How does a small helical binder cover a surface that is greasy in the middle, dotted with threonine hydroxyls and charged around the rim? That was the problem posed by this site on Prp, a ribosomal-processing cysteine protease from Fusibacter. Every structure here was computed, and every verdict on binding is a prediction from a modelled interface, with nothing measured.

Target: MIKVIFATARNHFSGIKVTGHAYSDEPGRDLVCAAVSTLSQTLLNAIEVVGKIPEEEMLCQVEKGYLKFSIDSKWQSDSLDLVFKTILIGIEGIERTYPEYVKHIIKEVHEDVENF

Starting binder: GSGLISVDEFKEKAKKRFKKVLDEYGVDDEYVEEPAEKFLEALAEALEAVLKELEDEDDEEAEELLEAIEEELLDSFENFVKFLIEQKKKKKQ

A model of the two together, with the target as the first chain:
Amino acid sequence: MIKVIFATARNHFSGIKVTGHAYSDEPGRDLVCAAVSTLSQTLLNAIEVVGKIPEEEMLCQVEKGYLKFSIDSKWQSDSLDLVFKTILIGIEGIERTYPEYVKHIIKEVHEDVENF
Amino acid sequence: GSGLISVDEFKEKAKKRFKKVLDEYGVDDEYVEEPAEKFLEALAEALEAVLKELEDEDDEEAEELLEAIEEELLDSFENFVKFLIEQKKKKKQ
Repeated sequence: MIKVIFATARNHFSGIKVTGHAYSDEPGRDLVCAAVSTLSQTLLNAIEVVGKIPEEEMLCQVEKGYLKFSIDSKWQSDSLDLVFKTILIGIEGIERTYPEYVKHIIKEVHEDVENF
Repeated sequence: GSGLISVDEFKEKAKKRFKKVLDEYGVDDEYVEEPAEKFLEALAEALEAVLKELEDEDDEEAEELLEAIEEELLDSFENFVKFLIEQKKKKKQ
């Protein structure tokens, strides 16, 4: 099961975590892994461009089948919320087609925005 | 309003990206057409929601934001098509 978590803090999106998207040679699952991985990378690229965030502040944790990224509260904005929402709606579309391979949640985080 | 892209225009741009990638890899579109179309429909749905949210905004910042989002979605589609082709070649070994 691929799991996608969108994090929110202070009424704005603050990050994304994706787990379980490593390829397993299962054709339908690997298709969904590719779709989710592509949308996740698109999100990171768009956040950097739209937010004008310096490269050294684009800190993400990437390992096989694990991606986690969060933004400092100073970068949160309505424009970045629209970027996050764009990718969220794309993920929802994939989930509707392949509910057996991907599930998403939105999780409100408190003072510890890195802990989600 | 004037200058805003429609979902149909986005899909036409995406179809051009699709044909370009097929030509680069030398493959027929029948190999990857169905999964590429499903992914494109997810992207189109996302863009439609963004267009509706910006429908009443008629300033330069809204236009620039929409253009940036559209460009990233087109790049996303192109990369997904490349993945589909590469996976098909791997299975044909």

The 93-residue binder met the target through its second and third helices. Each mutant was built on the best design so far, the parent, and compared with it.

L54F+S76A was a large predicted loss for binding. In the parent, L54 on helix 2 lay against target L82, and S76 on helix 3 hydrogen-bonded to target T42. The mutant could not be placed with confidence. Either the bulky ring or the missing hydroxyl might have been responsible.

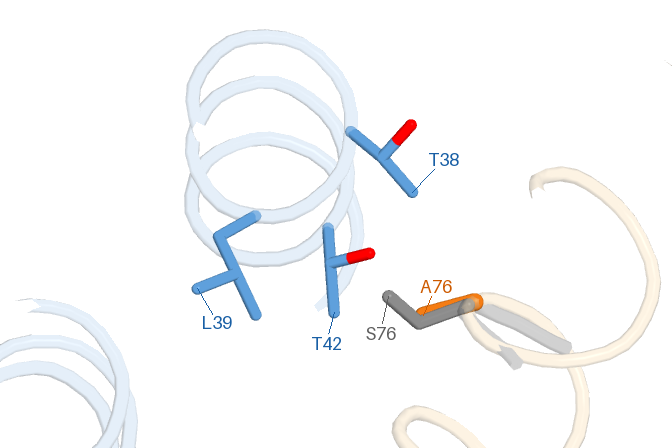
S76A near target T38, L39 and T42, with the old side chain gray, the new one orange and target residues blue. In every panel, a dashed line is a polar contact in that particular model; some don't hold up in repeat predictions, and the text doesn't count them.

The F83L mutant was predicted to bind far more weakly than the parent. The helix 3 phenylalanine had rested on target Y23 and A34, and leucine left no reliable binding mode. In this background, a branched side chain was apparently a poor substitute for a flat ring.

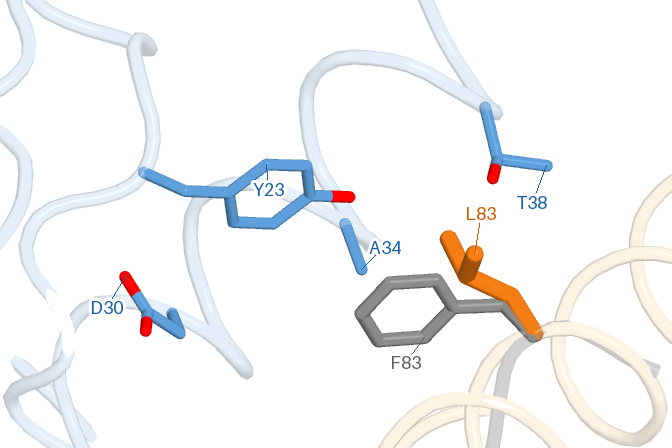
F83L beside target Y23, D30, A34 and T38.

L43M+E72F and the parent were expected to bind about the same. M43 on helix 2 reached target L39, which leucine had only grazed. On helix 3, F72 traded target N45 for V49 while keeping A46, and binder K38 picked up target T97. The added hydrophobic contact brought no net benefit.

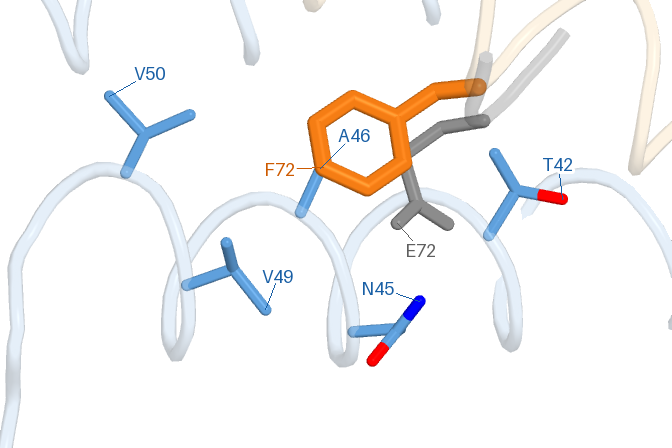
E72F with target T42, N45, A46, V49 and V50.

Versus the parent, E53T+L73Y bound far worse in the model. E53 on helix 2 had formed a salt bridge with target K85, and L73 on helix 3 had covered target T86. Threonine cannot supply that charge and tyrosine needs more room, so either could explain why no dependable complex emerged.

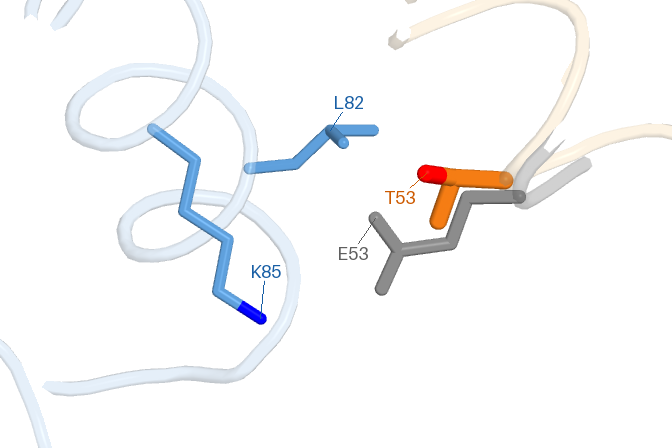
E53T next to target L82 and K85.

Modelling placed A46G+Q87I above the parent. Without its methyl group, position 46 on helix 2 only brushed target T86 and I89, while binder A42 gained target G90 and I94, perhaps because the helix could settle closer. Binder I69 lost target L82, and F83 lost Y23. Position 87 on helix 3 had no lasting contact before or after. Neither mutation could be credited alone, and both were carried forward.

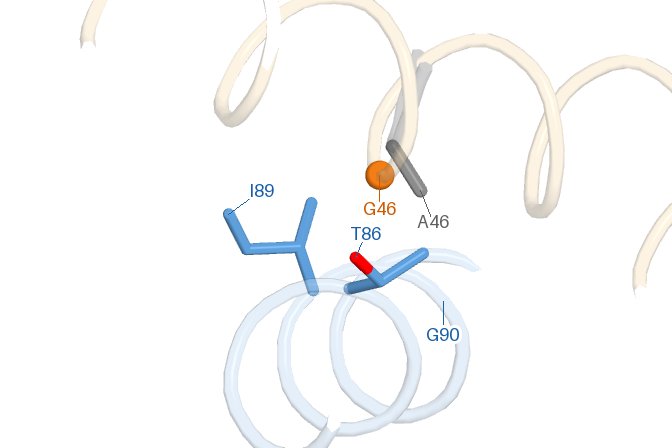
A46G facing target T86, I89 and G90.

Relative to the new parent, E45Y+E72L greatly weakened the predicted association. Y45 on helix 2 gave up the salt bridge to target R96 and merely skimmed it and I89, while binder A42 lost target I94. L72 kept glutamate's neighbours, target N45 and A46. The broken charge pair was an obvious suspect, though not an isolated one.

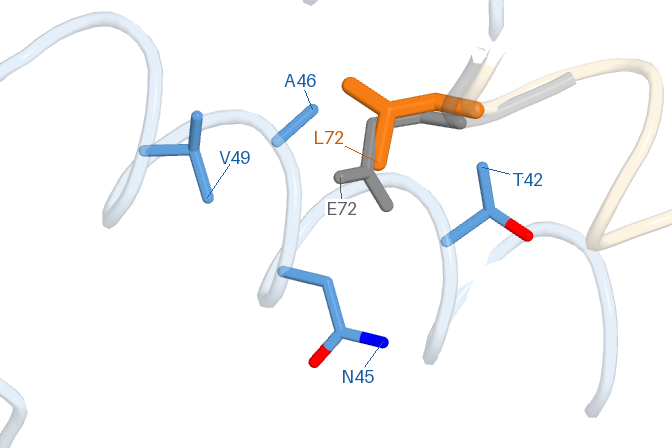
E72L among target T42, N45, A46 and V49.

L4G+I69L was roughly binding-neutral by prediction. Position 4, in a loop, had no persistent target contact as either residue. On helix 3, moving the side-chain branch point shifted position 69 from target V83 to T86, apparently an even exchange. The parent was kept.

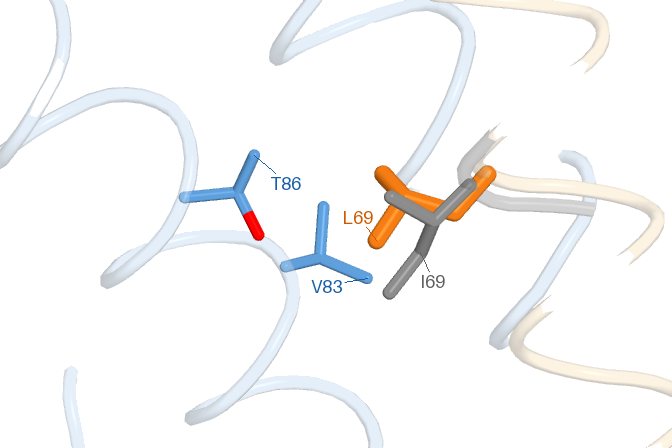
I69L alongside target V83 and T86.

The F39L+G46Y mutant was computed to bind much more weakly, and the binder shifted on the target. F39 on helix 2 had covered target A35, T38 and L39, whereas leucine sat on L31, A34 and A35. Y46 reached target L39, T86 and G90 and hydrogen-bonded to the T86 backbone. Binder E72 gained contact with target T42 and a hydrogen bond to N45, but binder P35 and A42 lost their partners. Tyrosine may have wedged open a close fit, with the loss of the F39 ring possibly adding to the damage.

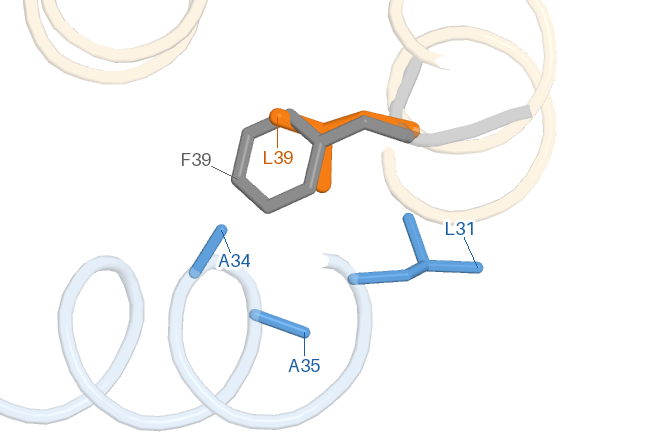
F39L near target L31, A34 and A35, with the old binder laid onto the new pose.

Between I5V and the parent, the mutant was predicted to bind far more weakly. Neither side chain at this loop position held a contact with the target, so the contacts did not explain it. An effect on the binder's own packing was one possibility.

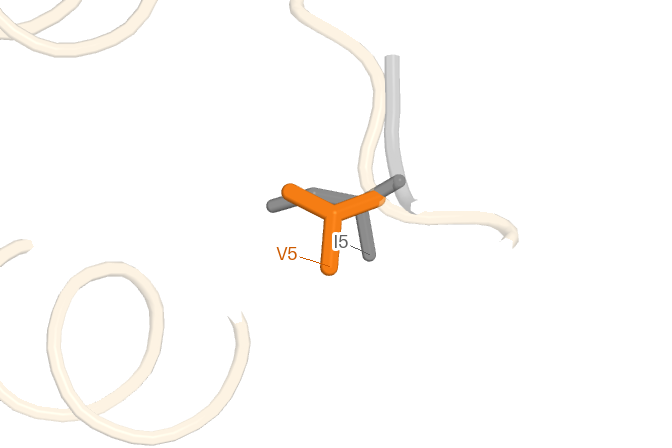
I5V, with no target residue close enough to draw.

Compared with the parent, E72I+F80L was expected to bind much worse. I72 kept target A46 but lost N45. L80 on helix 3 touched the same target A34, A35 and T38 as phenylalanine, though perhaps less fully. Binder V50 also lost target T86, and I69 lost V83, hinting at a wider loosening.

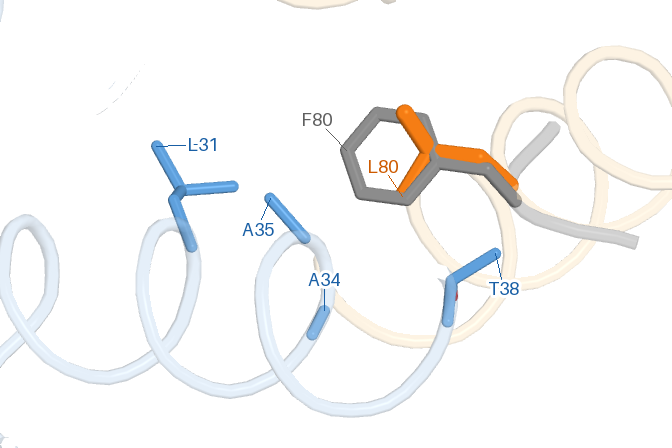
F80L against target L31, A34, A35 and T38.

The prediction for I69L+F83A put it above the parent. L69 again moved from target V83 to T86, which binder V50 stopped touching. F83 by now only grazed target T38, and alanine only grazed A34. Having already lost Y23, the ring may have become dispensable, which would reconcile this with F83L. The earlier neutral pair containing I69L pointed toward F83A without isolating it. Both mutations were carried forward.

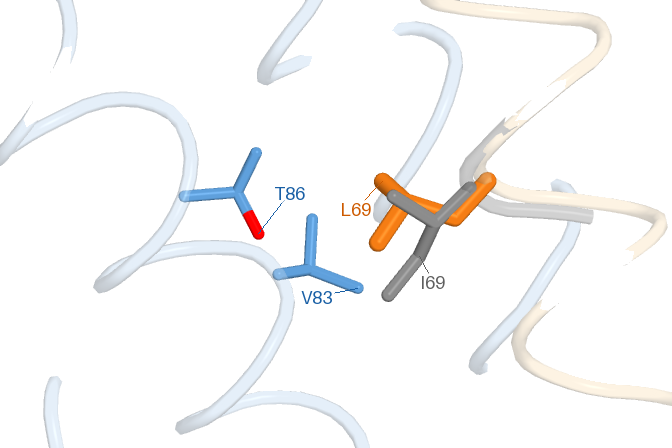
I69L between target V83 and T86.

Relative to this parent, E72L alone weakened the modelled association. Leucine still lay on target N45 and A46. Binder V50 regained target T86, and L65 exchanged target S79 for L82. Glutamate may suit the polar N45 better, although the neutral mutant containing F72 suggested that charge was not essential.

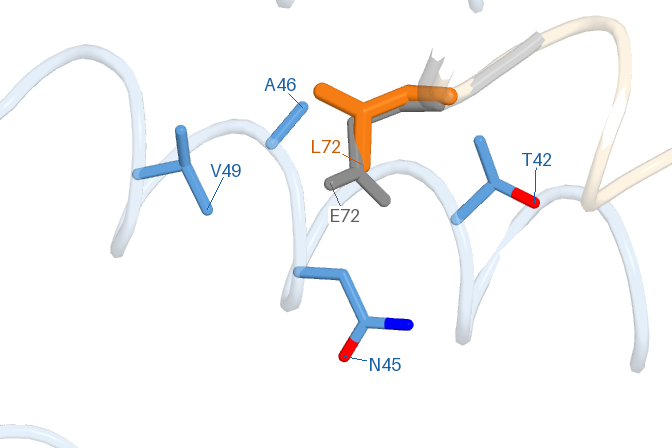
E72L with target T42, N45, A46 and V49.

E53D+L69Y was a heavy loss for predicted binding. D53 preserved the salt bridge to target K85 but, one methylene shorter, no longer lay on L82. Y69 contacted target A46, V83 and T86, hydrogen-bonding to T86 and the V83 backbone. Those bonds evidently did not make up for the lost packing or the possible cost of fitting a large polar ring.

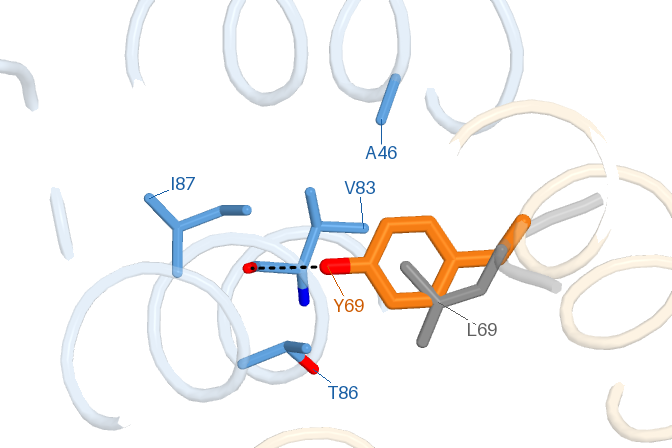
L69Y amid target A46, V83, T86 and I87.

The L51I mutant was predicted to bind more strongly and became the parent. This helix 2 position made no sustained target contact with either isomer, so the contacts offered no explanation. It may have subtly changed how the binder's helices fitted together.

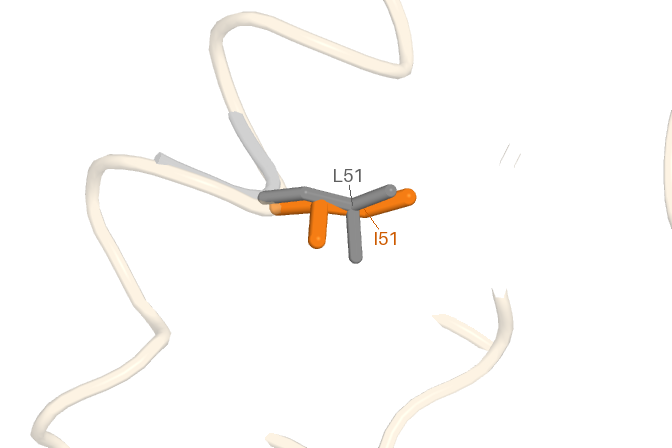
L51I, with no target residue near enough to show.

Of E45H+A49G and the parent, the mutant was the far weaker computed binder. H45 lost the salt bridge to target R96 and just brushed I89. G49, also on helix 2, lost alanine's faint contact with target K85 and I89, and binder L65 came off target V50. As with E45Y, removing the acid accompanied a large drop, though glycine could also have destabilized the helix.

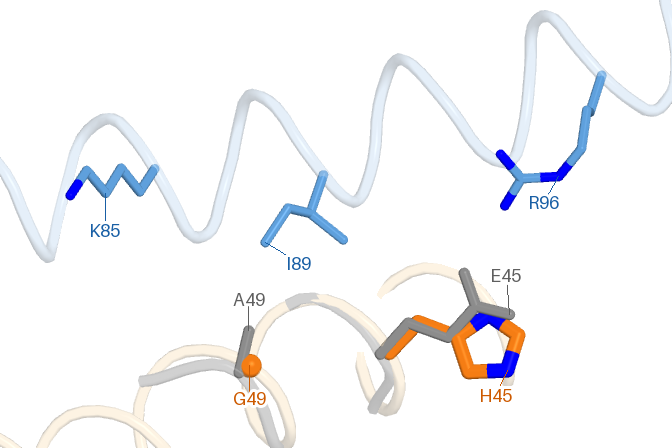
E45H+A49G opposite target K85, I89 and R96.

Versus the parent, A62T+E72I was predicted to bind far worse. Position 62 on helix 3 stayed clear of steady contact, and I72 swapped target N45 for V49 while keeping A46. Binder V50 gained target T86 and F80 gained T38, but L65 lost S79. Both new residues are beta-branched, which helices tend to disfavor, so the cost may have lain within the binder.

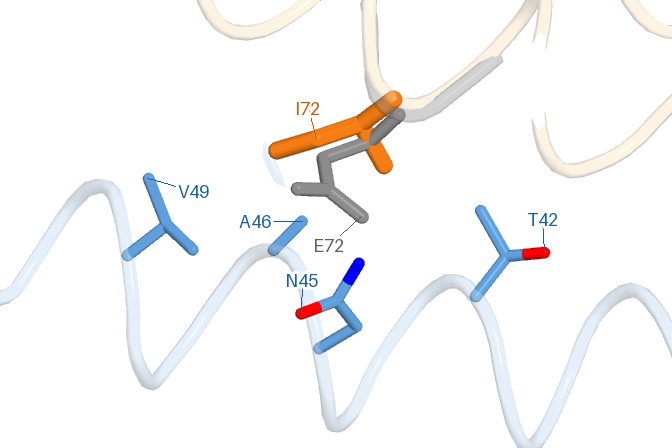
E72I near target T42, N45, A46 and V49.

Modelling ranked V50A below the parent. Alanine on helix 2 still touched target L82, and binder L65 now reached it too. Valine's two extra carbons probably filled the space beside that leucine better.

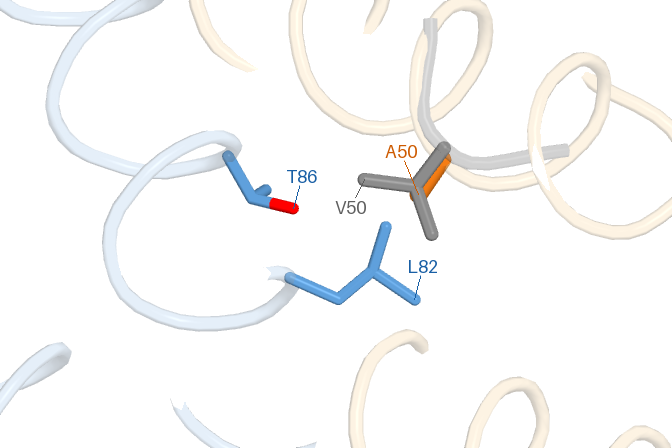
V50A beside target L82 and T86.

The best design overall was therefore A46G+L51I+I69L+F83A+Q87I, with a confidently modelled interface and far better predicted binding than the start. In its model, the end of helix 3 also engaged the target, with binder L84 on L31, I87 on Y23, K91 on P27 and K90 in a salt bridge with D25.

Final binder: GSGLISVDEFKEKAKKRFKKVLDEYGVDDEYVEEPAEKFLEALAEGLEAVIKELEDEDDEEAEELLEALEEELLDSFENFVKALIEIKKKKKQ

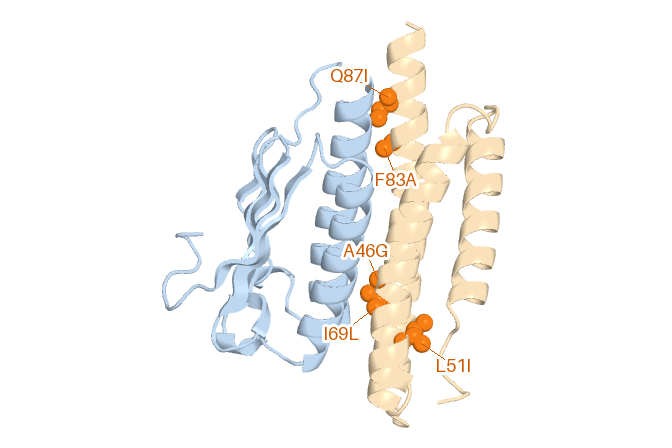
The final complex, target pale blue and binder pale orange, with side chains that differ from the start as orange spheres.

For this target, the predictions favored a close hydrophobic fit flanked by acids. Binder F39 and F80 laid rings over the patch around target A35, while small residues at 42 and 46 sat by target G90 and I89. Binder V50 and L54 covered target L82, and L69 and L73 covered T86. The favored polar residues were binder E45 for target R96, E53 for K85, S76 for T42 and E72 beside N45, although much of this evidence came from paired mutations.

The predictions argued against shrinking binder V50, putting leucine or isoleucine at 72, or forcing tyrosine into 46, 69 or 73, even where it added hydrogen bonds. Position 83 seemed to depend on its background. Away from the interface, they favored isoleucine at both 5 and 51, so even conservative changes there deserved checking.